Biochemist: The target is the DNA mismatch repair protein MutT from Bacillaceae.

Target sequence: MSDYIGYIRNLVGKNPLIMVVAGVIVVNEKNEILLQKRSDNSEWGFPGGYMEMGESLTETAKREVYEETGLTLSSLTLLGMYSGEGYHRTLPNGDQVQLVKAMFIGREFSGEIRKDEESLDIKFFTQEEMPKLWTSHEKVWQDYLKFSGQPTIE

Starting binder: MSDEDLSEEERKRRLHEEYERKYGRGGTLRGRLRRRLRDLRRRLRDGDPSPEERESLLQQIWQVRIRLIYSMLF

In silico complex, binder last:
Amino acid sequence: MSDYIGYIRNLVGKNPLIMVVAGVIVVNEKNEILLQKRSDNSEWGFPGGYMEMGESLTETAKREVYEETGLTLSSLTLLGMYSGEGYHRTLPNGDQVQLVKAMFIGREFSGEIRKDEESLDIKFFTQEEMPKLWTSHEKVWQDYLKFSGQPTIE
Amino acid sequence: MSDEDLSEEERKRRLHEEYERKYGRGGTLRGRLRRRLRDLRRRLRDGDPSPEERESLLQQIWQVRIRLIYSMLF
Repeated sequence: MSDYIGYIRNLVGKNPLIMVVAGVIVVNEKNEILLQKRSDNSEWGFPGGYMEMGESLTETAKREVYEETGLTLSSLTLLGMYSGEGYHRTLPNGDQVQLVKAMFIGREFSGEIRKDEESLDIKFFTQEEMPKLWTSHEKVWQDYLKFSGQPTIE
Repeated sequence: MSDEDLSEEERKRRLHEEYERKYGRGGTLRGRLRRRLRDLRRRLRDGDPSPEERESLLQQIWQVRIRLIYSMLF
């Protein structure tokens, strides 16, 4: 399947896009949190990425975690949906994107963290040792800490 | 070990194999994209492409590069 972003950018050029993204707070049996570090800064965040044509939100979330970490998630719980002013992004090439973000919690998974020479830094953190999180991921983390079964909708 | 435990382990293994078939093409997505980019650049530099082949290679390079930029979008 061709990549959605290549397809849509060829059609719309530099015009702003709305994109749906999905990600996961992956929690292991030790209650540690999987985080991924961006290659060009020191901030950590949850794994996730943009929806491809034909995917559901959970399919996007599971694919992104697998593609970036090697872990295969089975069941997911919805943590929240996030949108609005805090979800505008300007990418390094100048592209403008407005996000609608779905965040899930994943406690059931298999596999081991996969890395190669091109991999981003990826590891589980104890909750006591949580690093500074990237941009809006801190809000998501606070929502997780308060989560009682009712998803956040913003 | 119960039959349910063995079935759960089998379900996890089968799900992982399904993901490898569907998404795992060796390494990570970023790794595959970077290797693809290197190959395209080598063909452009060393392959003596026709004008049509050159244009196609440049478009493919653009697509890989934009996908790499967006791979961090979240």

All structures and binding effects here are computed estimates, untested by experiment.

The first mutant has phenylalanine in place of His16, tryptophan in place of Glu20, glutamine in place of Gly27 and tyrosine in place of Trp62. Is it a better or a worse binder?

Structural biologist: In the binder's first helix, His16 hydrogen-bonds to target Thr72 and Glu20 grazes Tyr66. Loop residue Gly27 bonds to target Arg114, and Trp62, in the third helix, rests on Arg9 and Asn10. The prediction is a worse binder. The new aromatics find no steady partners and the glutamine only brushes the target, so lost contacts probably go unreplaced.

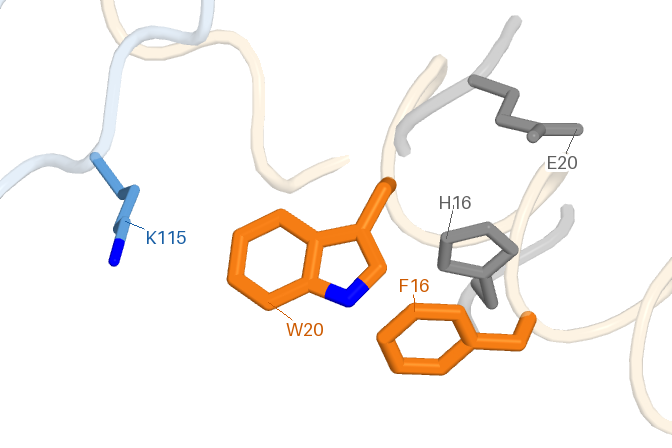
Phenylalanine in place of His16 and tryptophan in place of Glu20 near target Lys115, with old side chains gray, new ones orange and target residues blue. Here and below, any dashes link polar atoms that lie close in one sampled model; only those that persist from model to model count as bonds in the text.

Biochemist: Briefly: tyrosine in place of Glu20, glutamate in place of Arg30, aspartate in place of Gly31, lysine in place of Arg67, and binding?

Structural biologist: In the second helix, Arg30 touches target Leu120 and Gly31 skims Asp116 and Glu118; in the third, Arg67 pairs with target Asp3. Predicted binding is greatly impaired, with no reliable placement. The added acids may be repelled by that acidic target loop.

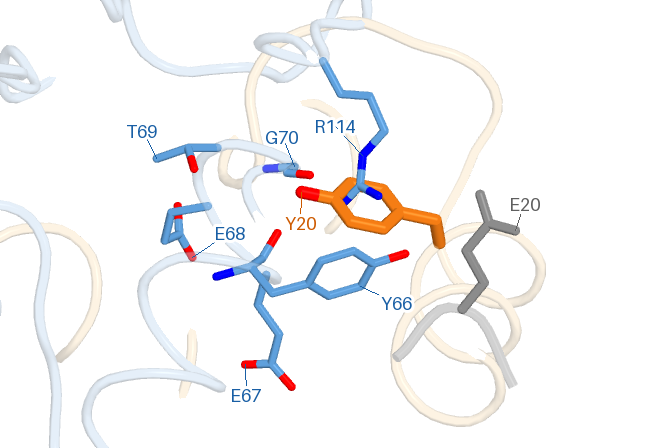
Tyrosine in place of Glu20, overlaid on the earlier pose near target Tyr66 and Arg114.

Biochemist: Rate alanine in place of Tyr70 with serine in place of Phe74: helps, hurts or neutral?

Structural biologist: Third-helix Tyr70 lies against target Ile5, Met19, Tyr50, Leu91 and Val97, hydrogen-bonding to Arg9 and Asp95. Terminal Phe74 fills a pocket including target Val21, Phe46, Met103 and His137. The pair hurts badly in the model, leaving no trustworthy pose. Small side chains presumably leave both sites empty.

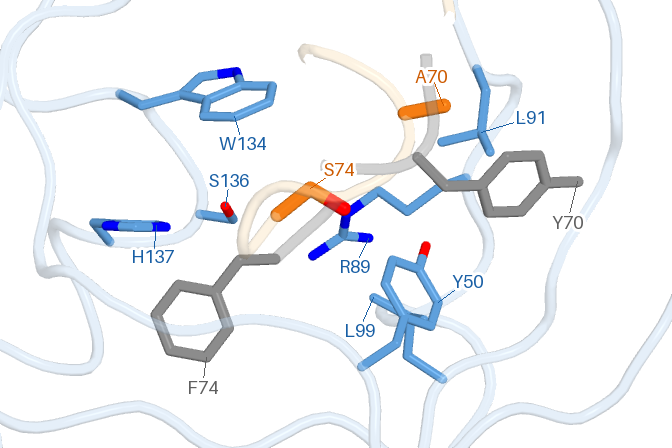
Alanine in place of Tyr70 and serine in place of Phe74, with target Tyr50, Leu91 and His137.

Biochemist: Take serine in place of Arg30, tyrosine in place of Gln63, histidine in place of Ile69 and tryptophan in place of Tyr70. Positive, negative or null?

Structural biologist: Third-helix Gln63 grazes target Asn10, while Ile69 meets Leu91 and Asn93. The computed effect is strongly negative, without a dependable pose. Tryptophan lacks tyrosine's hydroxyl and may fit poorly, though the other edits could contribute.

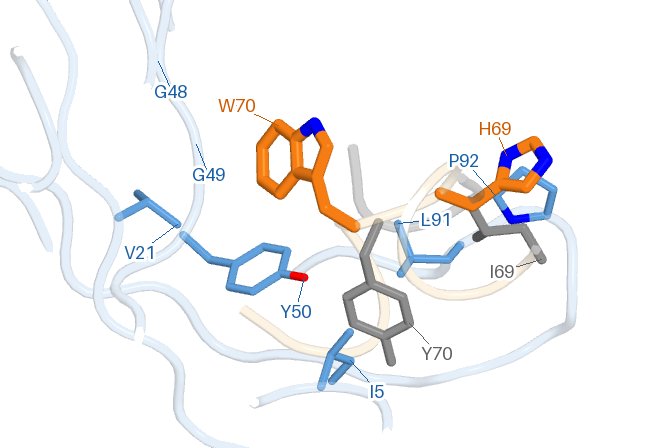
Tryptophan in place of Tyr70 and histidine in place of Ile69, overlaid on the earlier pose near target Ile5, Tyr50 and Leu91.

Biochemist: Would glutamate in place of Tyr23, histidine in place of Gln59, lysine in place of Arg67 and tryptophan in place of Phe74 strengthen the grip?

Structural biologist: First-helix Tyr23 leans on target Arg63 and Tyr66; third-helix Gln59 bonds to Asn10. No, predicted binding stays roughly level. Tryptophan fills the pocket and bonds to target Gly48's backbone, perhaps offsetting the other new residues' lack of steady contact.

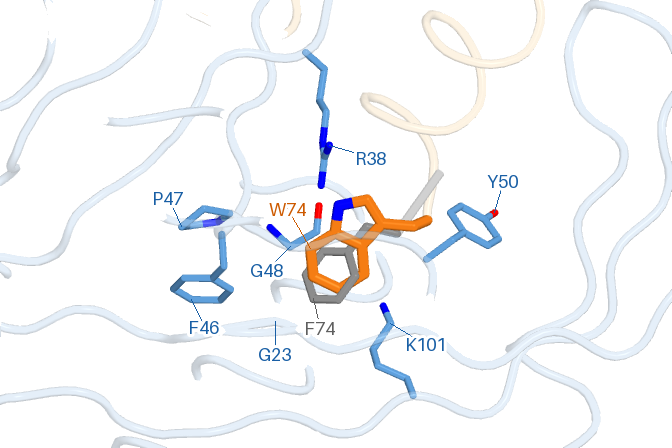
Tryptophan in place of Phe74 among target Phe46, Gly48 and Tyr50.

Biochemist: Would phenylalanine in place of Leu15, threonine in place of Glu20, serine in place of Thr28 and leucine in place of Phe74 improve on the current lead?

Structural biologist: First-helix Leu15 touches target Thr72 and Ser74, and loop residue Thr28 bonds through its backbone to Asp116. No, the model shows a lateral change. Phe15 reaches target Tyr66, Ser28 meets Glu118, and Leu74 keeps most pocket contacts while its backbone bonds to His137. The pocket apparently needs no aromatic ring.

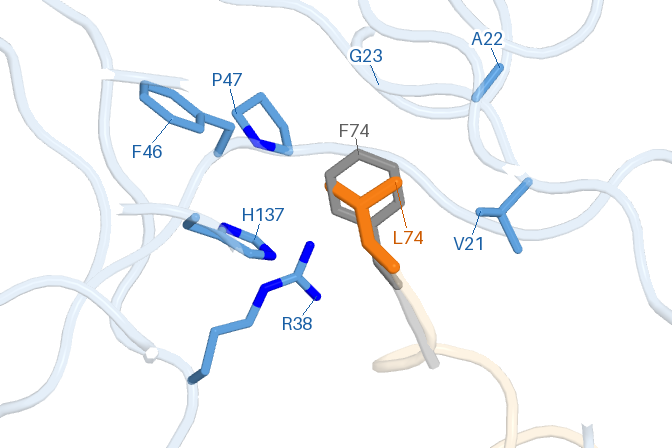
Leucine in place of Phe74 beside target Val21, Phe46 and His137.

Biochemist: Better or worse with tryptophan in place of Leu15, histidine in place of Arg30, threonine in place of Gln59 and threonine in place of Leu73?

Structural biologist: Leu73, in the binder's tail, contacts target Met19, Arg89 and Leu99. Neither; predicted binding is comparable. Trp15 and Thr59 lack steady partners, His30 keeps target Leu120, and Thr73 finds Tyr50, Leu91 and Trp134, suggesting an adaptable tail position.

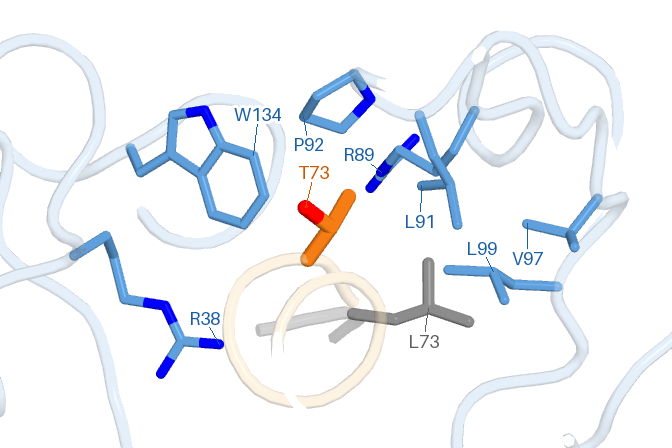
Threonine in place of Leu73 near target Arg89, Leu91 and Trp134.

Biochemist: What about tyrosine in place of His16, lysine in place of Leu29, threonine in place of Arg30 and proline in place of Leu73?

Structural biologist: Leu29, in the second helix, touches target Glu67 and shares a backbone hydrogen bond with it. No effect is predicted. Tyr16 meets target Tyr66, Lys29 pairs with Glu64 and Glu67, and Thr30 bonds to Glu68. These gains may balance Pro73 giving up leucine's partners for target Arg38.

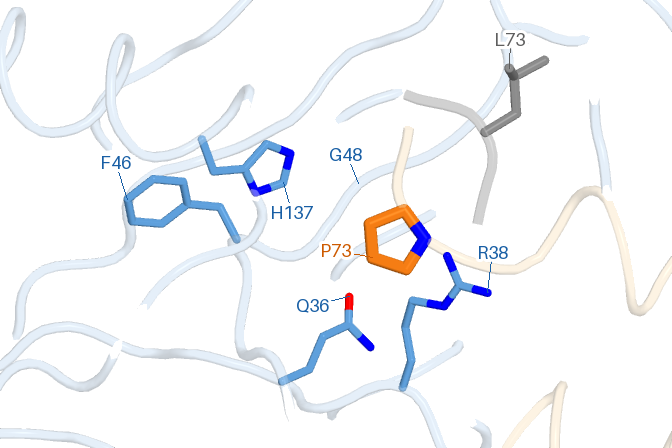
Proline in place of Leu73 near target Arg38 and Phe46.

Biochemist: Rate phenylalanine in place of Tyr23 with isoleucine in place of Leu73.

Structural biologist: The originals touch target Arg63 and Tyr66, and Met19, Arg89 and Leu99, respectively. Neutral, by prediction. Phe23 keeps its partners, so the hydroxyl seems dispensable, and Ile73 makes similar hydrophobic contacts.

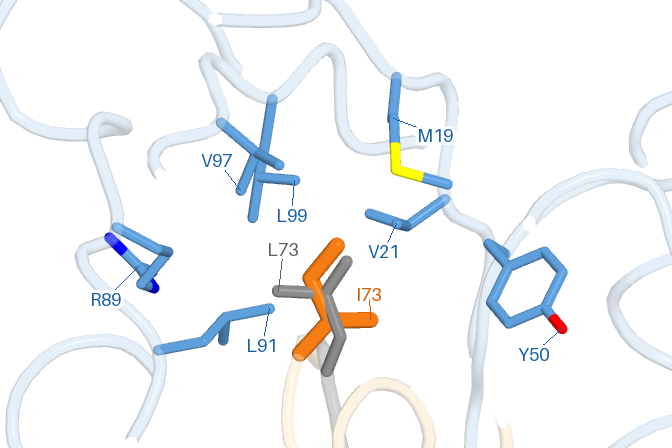
Isoleucine in place of Leu73 against target Met19, Val97 and Leu99.

Biochemist: What is the effect of phenylalanine in place of Lys12, phenylalanine in place of Tyr19, tyrosine in place of Glu20 and alanine in place of Tyr70?

Structural biologist: In the first helix, Lys12 touches target Ser110, and Tyr19 meets Lys62, Tyr66 and Thr72. The predicted effect is strongly negative, with no credible pose. Losing Tyr70 is my suspect, although it isn't isolated.

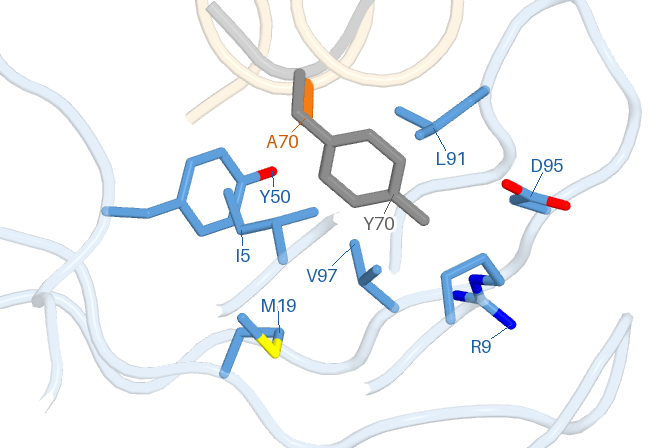
Alanine in place of Tyr70 facing target Arg9, Met19 and Asp95.

Biochemist: Would arginine in place of Lys12, lysine in place of Glu20, alanine in place of Tyr70 and leucine in place of Phe74 tighten the grip?

Structural biologist: Tyr70 and Phe74 hold the hydrophobic patch and pocket. No, the modelled grip weakens and the binder shifts. Ala70 keeps only a backbone bond to target Tyr50, and Leu74 leaves the pocket for Arg89 and Ser136. Since leucine fitted earlier, Tyr70 probably positions the tail.

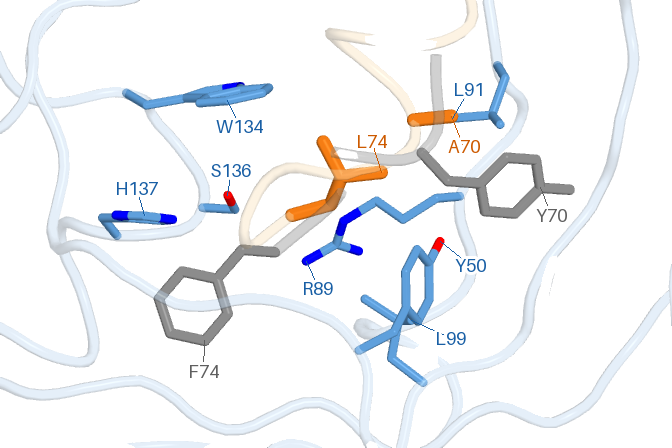
Alanine in place of Tyr70 and leucine in place of Phe74, with target Tyr50, Arg89 and Ser136.

Biochemist: Would lysine in place of Leu29 and glutamate in place of Met72 improve on the current lead?

Structural biologist: Leu29 sits against target Glu67; tail residue Met72 touches Arg38 and Leu120. Yes, a predicted improvement, and this becomes the current lead. Lys29 adds a salt bridge to target Glu67, and Glu72 hydrogen-bonds to Ser39. These seem to outweigh the like charges nearby, target Arg63 and Asp40, though neither edit can claim sole credit.

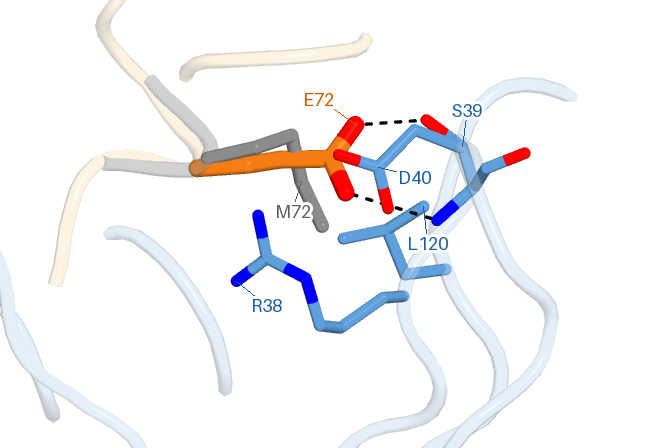
Glutamate in place of Met72 beside target Arg38, Ser39 and Asp40.

Biochemist: On that background, is glycine in place of Thr28, leucine in place of Ile66, leucine in place of Ile69 and leucine in place of Phe74 better or worse?

Structural biologist: Thr28 bonds to target Asp116, and third-helix Ile66 touches Ile5 and Arg9. A better binder is predicted, and these edits carry forward too. Leu66 keeps its partners, Leu69 adds target Pro92, and Leu74 bonds to His137. Gly28 hardly makes contact, but its flexibility may let binder Gly26 and Gly27 form their new backbone bonds to target Tyr66.

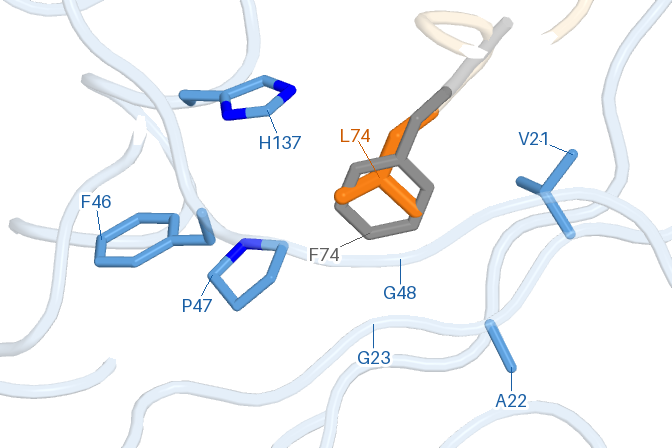
Leucine in place of Phe74 among target Val21, Phe46 and His137.

Biochemist: Briefly: aspartate in place of Gly26, leucine in place of Lys29, methionine in place of Glu72 and phenylalanine in place of Leu74?

Structural biologist: Gly26's backbone bonds to target Tyr66 and Arg114; the others hold Glu67, Ser39 and the pocket. Predicted binding is greatly impaired. Asp26 gains a salt bridge to target Arg114, but Gly26's backbone bonds, Lys29's salt bridge and the bonds to Ser39 and His137 disappear, probably a poor trade.

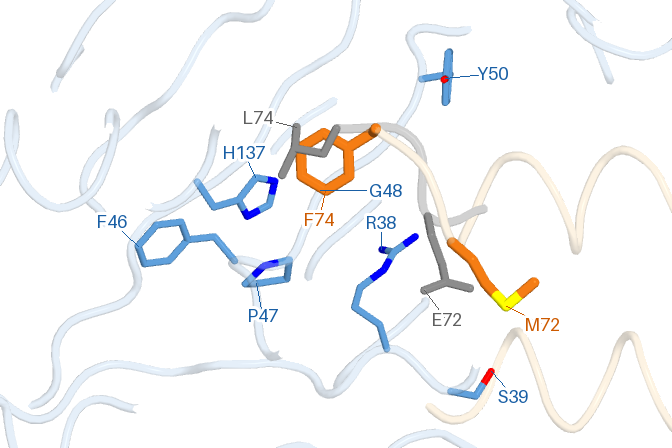
Phenylalanine in place of Leu74 and methionine in place of Glu72, with target Arg38, Ser39 and His137.

Biochemist: Rate phenylalanine in place of Tyr19, aspartate in place of Gly26, proline in place of Gly27 and alanine in place of Leu74.

Structural biologist: The glycines hydrogen-bond to target Tyr66, Glu67 and Arg114, and Leu74 fills the pocket. This hurts, by prediction. Phe19 keeps its partners, but the loop loses those bonds and alanine reaches little of the pocket; either could be responsible.

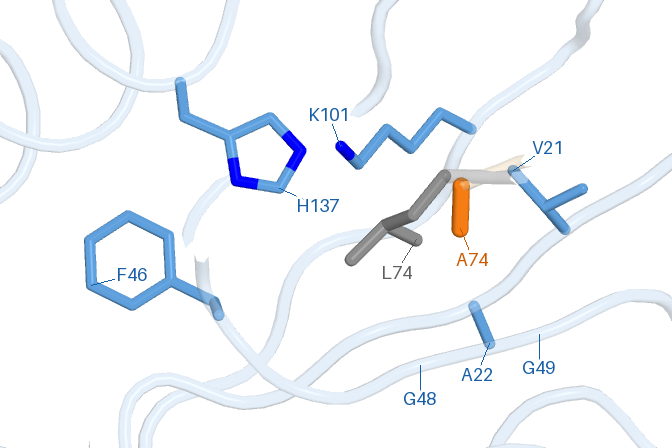
Alanine in place of Leu74 near target Val21, Lys101 and His137.

Biochemist: Is phenylalanine in place of Asp3 with isoleucine in place of Leu73 positive, negative or null?

Structural biologist: The binder's first-helix Asp3 has no steady partner; Leu73 touches target Met19, Val21, Arg89 and Leu99. The computed effect is null. Phe3 also finds nothing, while Ile73 shifts toward target Tyr50 and Leu91, apparently an even exchange.

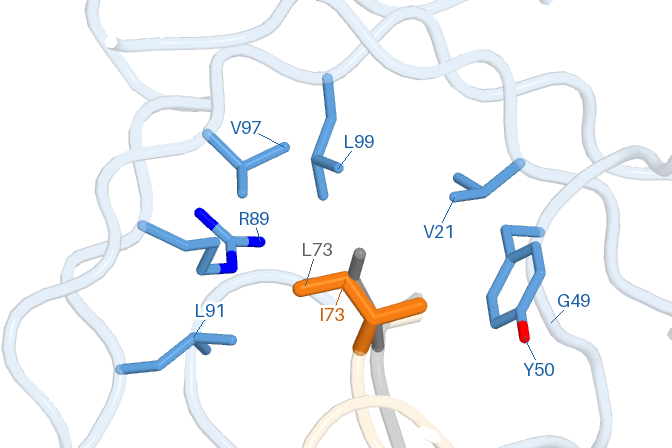
Isoleucine in place of Leu73 near target Tyr50, Leu91 and Leu99.

Biochemist: Which design comes out best, and what does this target want?

Structural biologist: The one carrying Gly28, Lys29, Leu66, Leu69, Glu72 and Leu74, predicted to bind far better than the start, with a confidently modelled interface.

Final binder: MSDEDLSEEERKRRLHEEYERKYGRGGGKRGRLRRRLRDLRRRLRDGDPSPEERESLLQQIWQVRLRLLYSELL

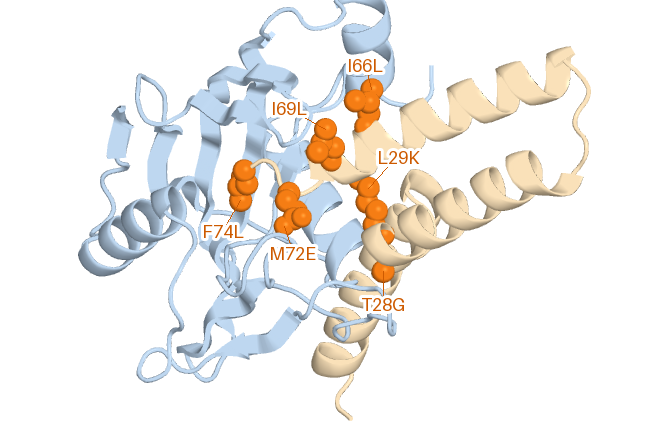
The final complex, with the target pale blue, the binder pale orange and side chains that differ from the start as orange spheres.

Structural biologist: The predictions favor tyrosine at binder position 70, combining hydrophobic contact with hydrogen bonds to target Arg9 and Asp95. Position 74 wants a substantial hydrophobic side chain, with leucine in the best design, while 73 is permissive. Trp62, Leu66 and Leu69 supply further packing. A glycine-rich loop at 26 to 28 and lysine at 29 suit target Tyr66 and Glu67, and glutamate at 72 suits Ser39. Avoid replacing Tyr70, shrinking 74 to alanine or serine, disrupting the loop glycines, or adding acids near target Asp116 and Glu118. Because the edits come in groups, each individual preference remains an inference.